Changing an Antibody Fv Against an Archease Domain-Containing Protein

The target was an archease domain-containing protein from unclassified candidate division Zixibacteria.

Target sequence: MKRAEFRFEIVEDLASADFIFDAYGRTLEDLFKACATACFTAITEIERVEPSKEYNLMVDGEDQNELLYNYIAELIYLKDTEKSFFSYFEIHIAEDKKSLTSIVKGEPISYDKHVIKTDVKAVTHHRLNITERDGEFVTRMVLDL

Starting Fv, numbered sequentially along each chain: VH: EVQLVESGGGLVQPGGSLRLSCAASGLTYRNYDMRWVRQAPGKGLEWVSLIIPSDDTNYADSVKGRFIISRHNSKNILYLQMNSLRAEDTAVYFCARFRPYKGLDVWGQGTAVTVSA VL: DIQLTQSPSFLSASVGDRVTITCRASQGIYDKLAWYQQKPGRAPKLLIYAAFFRKSGVPSRFSGSGSGTVFTLTISSLQPEDFATYYCQQNLGGQLTFGQGTKLEIK

Folding the sequences together gives this model.
Amino acid sequence: MKRAEFRFEIVEDLASADFIFDAYGRTLEDLFKACATACFTAITEIERVEPSKEYNLMVDGEDQNELLYNYIAELIYLKDTEKSFFSYFEIHIAEDKKSLTSIVKGEPISYDKHVIKTDVKAVTHHRLNITERDGEFVTRMVLDL
Amino acid sequence: EVQLVESGGGLVQPGGSLRLSCAASGLTYRNYDMRWVRQAPGKGLEWVSLIIPSDDTNYADSVKGRFIISRHNSKNILYLQMNSLRAEDTAVYFCARFRPYKGLDVWGQGTAVTVSA
Amino acid sequence: DIQLTQSPSFLSASVGDRVTITCRASQGIYDKLAWYQQKPGRAPKLLIYAAFFRKSGVPSRFSGSGSGTVFTLTISSLQPEDFATYYCQQNLGGQLTFGQGTKLEIK
């Protein structure tokens, strides 16, 4: 396991019911992986989620911010419709940053195995702005609980 | 690139049945959440039914128990079986693809259904 | 069910005008609102999604704003091809609902 490819830091906000985090990645794909991982860390103990079932996603958008919003929204939808948690995220972003493909792996929710922390209902575009700092991609993301 | 084409509309008497079809090109229905939406003459849009990739379905209260959405995976055709038709079911029926981050991003041209004695 | 109410229901305007259409939800829907344009005899066309994002090919004179329960669609300089009926639609719940529509007519 390599450190510093991606990370995220939870932002404590006492006035909000939302889950807010800052995400960092050396590549745009690593940033997206950081955001997906942060989302499911809010939902469950992601370490208990076996990546046993594979899902293939295709997502589009007009730019990298829209693409990230759309990707996380698709994951939340997939969680709800497949009644599953995810712990593995492989992302390939097209050069024009208007599409991606992703392999997502996880398993059906089991109350004997998994911990339910919170339900993430939606992602919002508020404060979503991918920038580049010190050789890494950075964004803040707000998830509605 | 993605195109949806509805067919099977027509004139039918109250209490009758009709099956609508929606054929796609550039889209594999099994992978997508699909909707039927209708529009009565001179009126607004009304959601009718959905089917998701797991084959779960749902219906507007006004059609529940009378309409059945389904799809044929190998033919890539979406269906709406309409039974016990009523005058208030008169509308143009559209099929559409739902994307969780966009709503209904692809629509067919619609097929007209008239329920009249 | 989440109810959506559009205002105004009818709007008469001239080419070049700035036009604003409002959609109010009966409960909070975050930013899960889409705007559609429909011309007579045609299927609706997606304009704006997530209250904010323009779909590819939609002119920049169209903009969306709002979150929670109140949302707006603005056309900054009305063009002849913009005369149509506009619908909002929520996609937070499993059952989609539409506003009743706003018909935009040439003055």

All structures and binding changes described here were predicted by computation, and none was confirmed by measurement.

In trial 1, heavy-chain D33->K was expected to reduce affinity sharply. In the parent, the best design so far, this CDR-H1 aspartate hydrogen-bonded to Y77 on a target helix and lay against it. With lysine, the complex could not be modelled with confidence. A longer side chain of opposite charge probably fitted this spot poorly, and the starting design remained the parent.

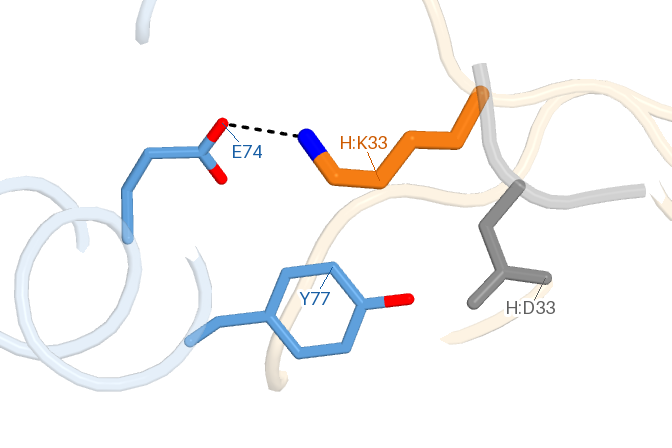
Heavy-chain D33->K beside target E74 and Y77, with the old side chain in gray, the new one in orange and target residues in blue. Each close-up shows one of several predicted models, with close polar atoms joined by dashes; the text goes by what most predictions agree on, which may be fewer bonds.

Trial 2 made heavy-chain P100->S, which was expected to enhance affinity. The CDR-H3 proline had rested against target E74 and Y77. Serine kept the contact with Y77 and formed a hydrogen bond to E74, while neighboring heavy-chain Y101 gained one to target D60. A small hydroxyl group can donate a bond to a carboxylate, as proline cannot, and this plausibly explained the gain. The variant became the parent.

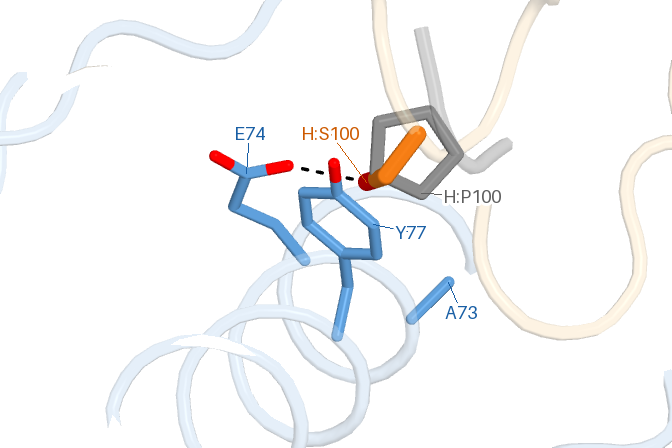
Heavy-chain P100->S with target A73, E74 and Y77.

For trial 3, heavy-chain Y101->W + light-chain G94->N, a large reduction in affinity was expected. The CDR-H3 tyrosine had packed against target V59 and N70 and hydrogen-bonded to both the backbone and side chain of target D60. Tryptophan kept the packing and reached target E74, but made neither bond. Light-chain position 94, in CDR-L3, had no stable contact before or after. Loss of the tyrosine hydroxyl was the likelier cause, although the two changes were not tested separately. Both were discarded.

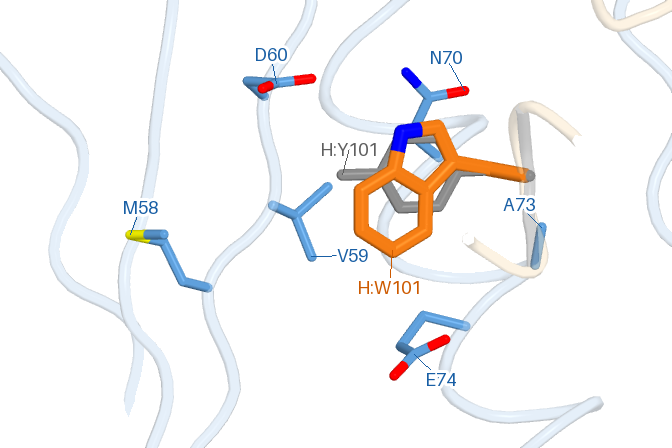
Heavy-chain Y101->W with target V59, D60, N70 and E74.

Heavy-chain D33->S, in trial 4, was expected to reduce affinity. Serine only grazed target Y77, where aspartate had supplied both packing and a hydrogen bond. Heavy-chain I52 also lost its contact with target T81, and light-chain D31 lost a hydrogen bond to target H125. Serine was apparently too short to replace the carboxylate, so D33 stayed.

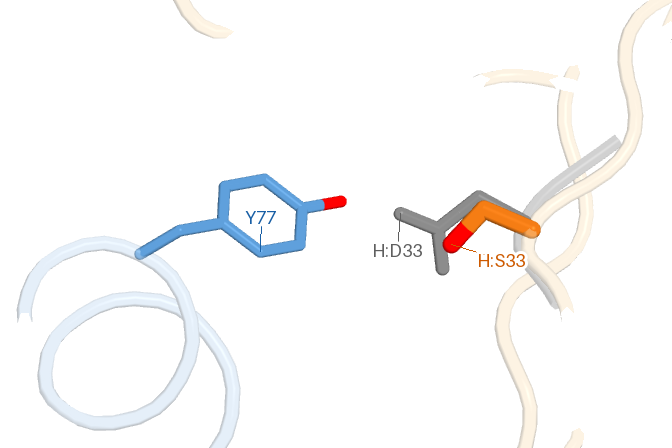
Heavy-chain D33->S next to target Y77.

Trial 5 combined heavy-chain I52->W + Y101->K and was expected to reduce affinity greatly. In the parent, I52 of CDR-H2 sat against target T81, and Y101 joined packing to its bonds with target D60. The variant gave no reliable model of the complex. Tryptophan may have crowded the helix, or lysine may have been a poor substitute for a ring and hydroxyl, but the effects could not be separated. Neither change was kept.

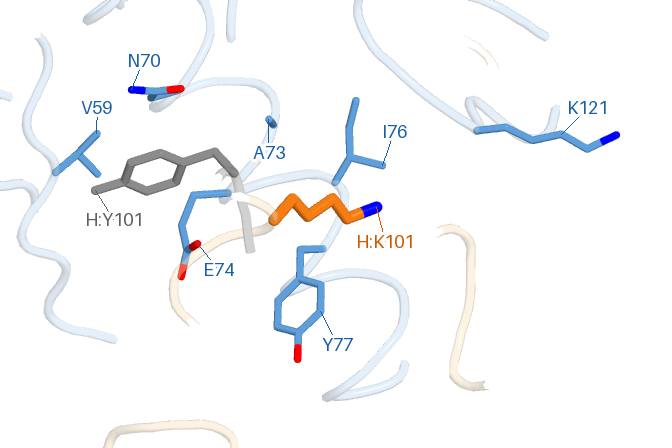
Heavy-chain Y101->K with target V59, N70, E74 and Y77.

In trial 6, heavy-chain D33->Y was expected to reduce affinity markedly. Tyrosine packed against target Y77 and T81 and hydrogen-bonded to T81 instead of Y77. Heavy-chain R35 gained a bond to target Y77, and heavy-chain I52 and P53 reached target E82 and Y55, respectively, while light-chain D31 lost its packing on target Y69. These mostly added contacts did not explain the outcome, though the bulky ring may have shifted the Fv unfavorably. Aspartate was retained, having outperformed smaller, larger and positively charged replacements.

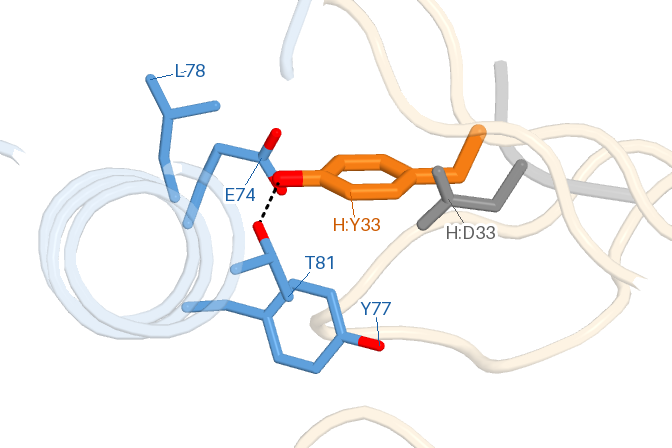
Heavy-chain D33->Y with target E74, Y77, L78 and T81.

A steep reduction in affinity was expected from heavy-chain S100->K in trial 7. Serine had bonded to target E74 and touched target Y77, whereas lysine left the placement of the Fv uncertain. Pairing lysine with a glutamate might seem attractive, but a site that accepted proline and serine probably lacked room for so long a side chain. The parent kept S100.

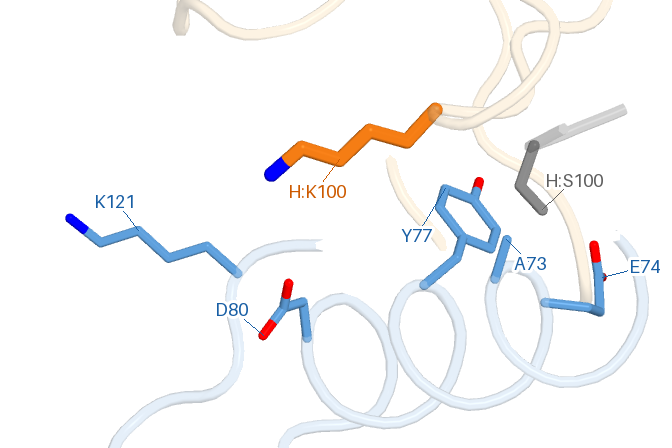
Heavy-chain S100->K with target A73, E74 and Y77.

Trial 8, heavy-chain N58->D + light-chain D31->E, was expected to enhance affinity. Heavy-chain position 58, in CDR-H2, made no lasting target contact with either residue. In CDR-L1, glutamate preserved the aspartate's hydrogen bonds to target Y69 and H125 and added one to the H125 backbone. It still packed against H125 but exchanged packing on Y69 for target T124. Adjacent light-chain K32 gained a bond to the backbone of target K121. One extra methylene may have let the same charge reach the end of this target strand, although a contribution from D58 could not be excluded. Both changes entered the parent.

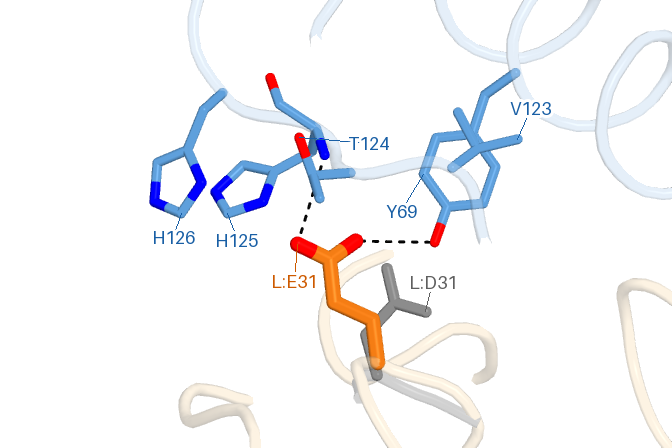
Light-chain D31->E with target Y69, T124 and H125.

In trial 9, heavy-chain I52->L + P53->R + S54->N was expected to enhance affinity. All three changes lay in CDR-H2. Leucine packed against target T81, as isoleucine had. Arginine formed a salt bridge with target E74, where proline had made no stable contact. Serine had only brushed target E82, but asparagine lay against it and hydrogen-bonded to both E82 and the T81 backbone. A positive charge and an amide donor probably suited this acidic helix, though no single change could be credited. All three were carried forward.

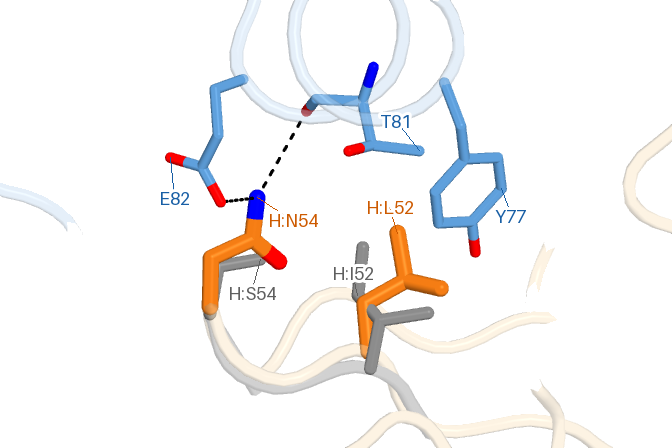
Heavy-chain I52->L + S54->N with target Y77, T81 and E82.

Light-chain Y49->H + R54->T, in trial 10, was expected to leave affinity about the same. The framework tyrosine had packed against and hydrogen-bonded to target E66 and N70, while the shorter histidine engaged only E66. In CDR-L2, arginine had grazed target E62 and E66, and threonine grazed only E62. Hydrogen bonds from heavy-chain Y101 to target D60 and from light-chain S56 to target E62 were also lost. The contacts did not explain why these losses cost so little. The parent was unchanged.

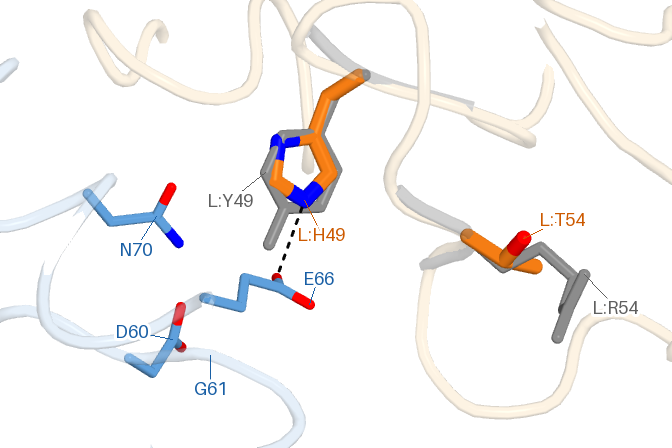
Light-chain Y49->H + R54->T with target D60, G61, E66 and N70.

Trial 11 introduced light-chain Q95->R, with no appreciable effect on affinity expected. Neither residue at this CDR-L3 position held a contact with the target, so the added charge presumably found no partner. It was not adopted.

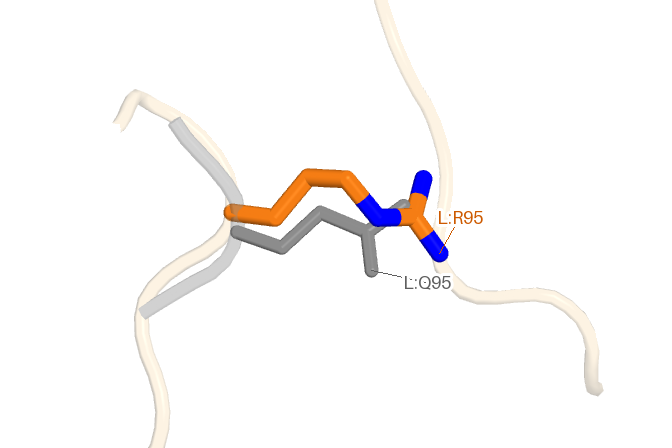
Light-chain Q95->R, with no target residue near enough to draw.

With light-chain F52->I + G94->L in trial 12, affinity was expected to remain similar. Isoleucine in CDR-L2 packed against target H125 as phenylalanine had, suggesting that an aromatic ring was not essential there. Leucine reached target Y77, which glycine had not, but the pair brought no net benefit and was set aside.

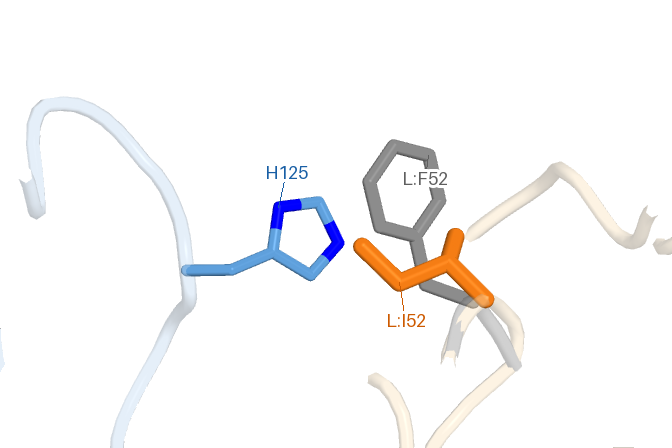
Light-chain F52->I beside target H125.

In trial 13, light-chain L92->A was expected to make little difference to affinity. Neither side chain at this CDR-L3 position consistently touched the target, so trimming it apparently removed nothing from the interface. The parent kept leucine.

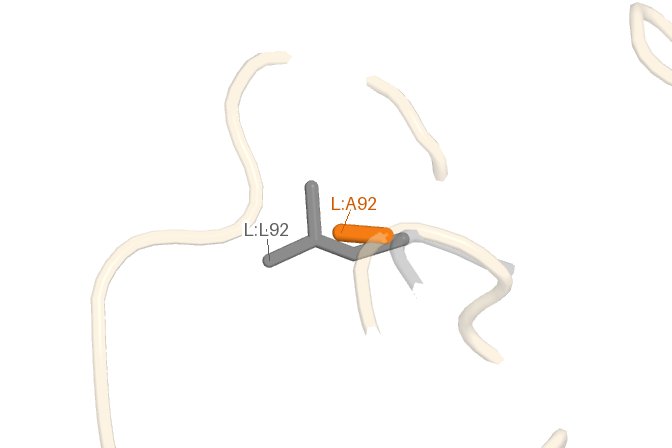
Light-chain L92->A, with no target residue in drawing range.

Trial 14, light-chain F52->I + K55->H + N91->R, was expected to leave affinity essentially unchanged. Isoleucine again maintained the packing against target H125. Position 55 in CDR-L2 and position 91 in CDR-L3 had no stable target contacts before or after, which probably explained why altering their charge mattered little. These changes were not retained.

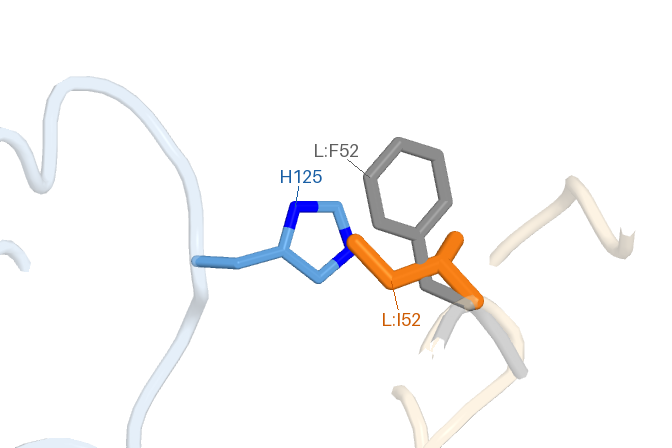
Light-chain F52->I next to target H125.

The best design overall came from trial 9 and carried heavy-chain I52->L + P53->R + S54->N + N58->D + P100->S, together with light-chain D31->E. Its interface was modelled with confidence, and it was expected to have much higher affinity than the starting Fv.

Final sequence: VH: EVQLVESGGGLVQPGGSLRLSCAASGLTYRNYDMRWVRQAPGKGLEWVSLILRNDDTDYADSVKGRFIISRHNSKNILYLQMNSLRAEDTAVYFCARFRSYKGLDVWGQGTAVTVSA VL: DIQLTQSPSFLSASVGDRVTITCRASQGIYEKLAWYQQKPGRAPKLLIYAAFFRKSGVPSRFSGSGSGTVFTLTISSLQPEDFATYYCQQNLGGQLTFGQGTKLEIK

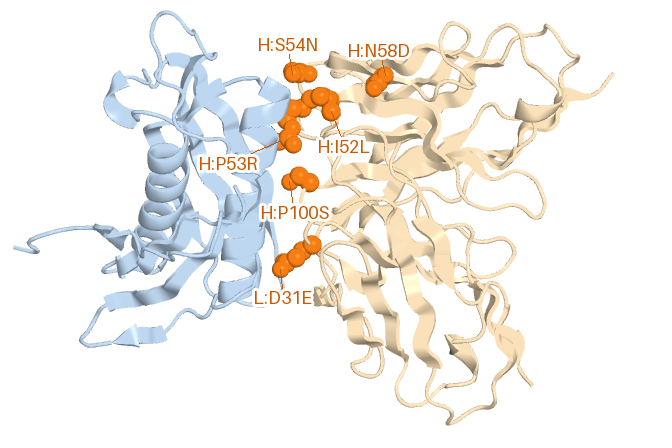
The whole final complex, with the target in pale blue, the Fv in pale orange and side chains that differ from the start as orange spheres.

The predictions favored a binder that met the target helix bearing E74, Y77, T81 and E82 with well-sized polar groups. This meant aspartate at heavy-chain 33 for target Y77 and a small hydrogen-bond donor at heavy-chain 100 for target E74. It also meant, as a set, an aliphatic side chain, a positive charge and an amide at heavy-chain 52, 53 and 54. Around target D60, the favored design kept the ring and hydroxyl of heavy-chain Y101 and a salt bridge from heavy-chain K102. Heavy-chain F98 on target Y77 and heavy-chain R99 at the target M58 backbone also persisted, although these two positions and K102 were never varied.

On the light-chain side, the predictions favored glutamate at 31 for target Y69, T124 and H125, with the caveat that it arrived alongside heavy-chain D58. Either an aromatic or an aliphatic side chain at light-chain 52 could cover target H125. They disfavored lysine at heavy-chain 33 or 100, serine or tyrosine at heavy-chain 33, and both combinations that replaced heavy-chain Y101. Changes confined to positions outside the interface offered no predicted gain, and extra contacts alone did not guarantee one.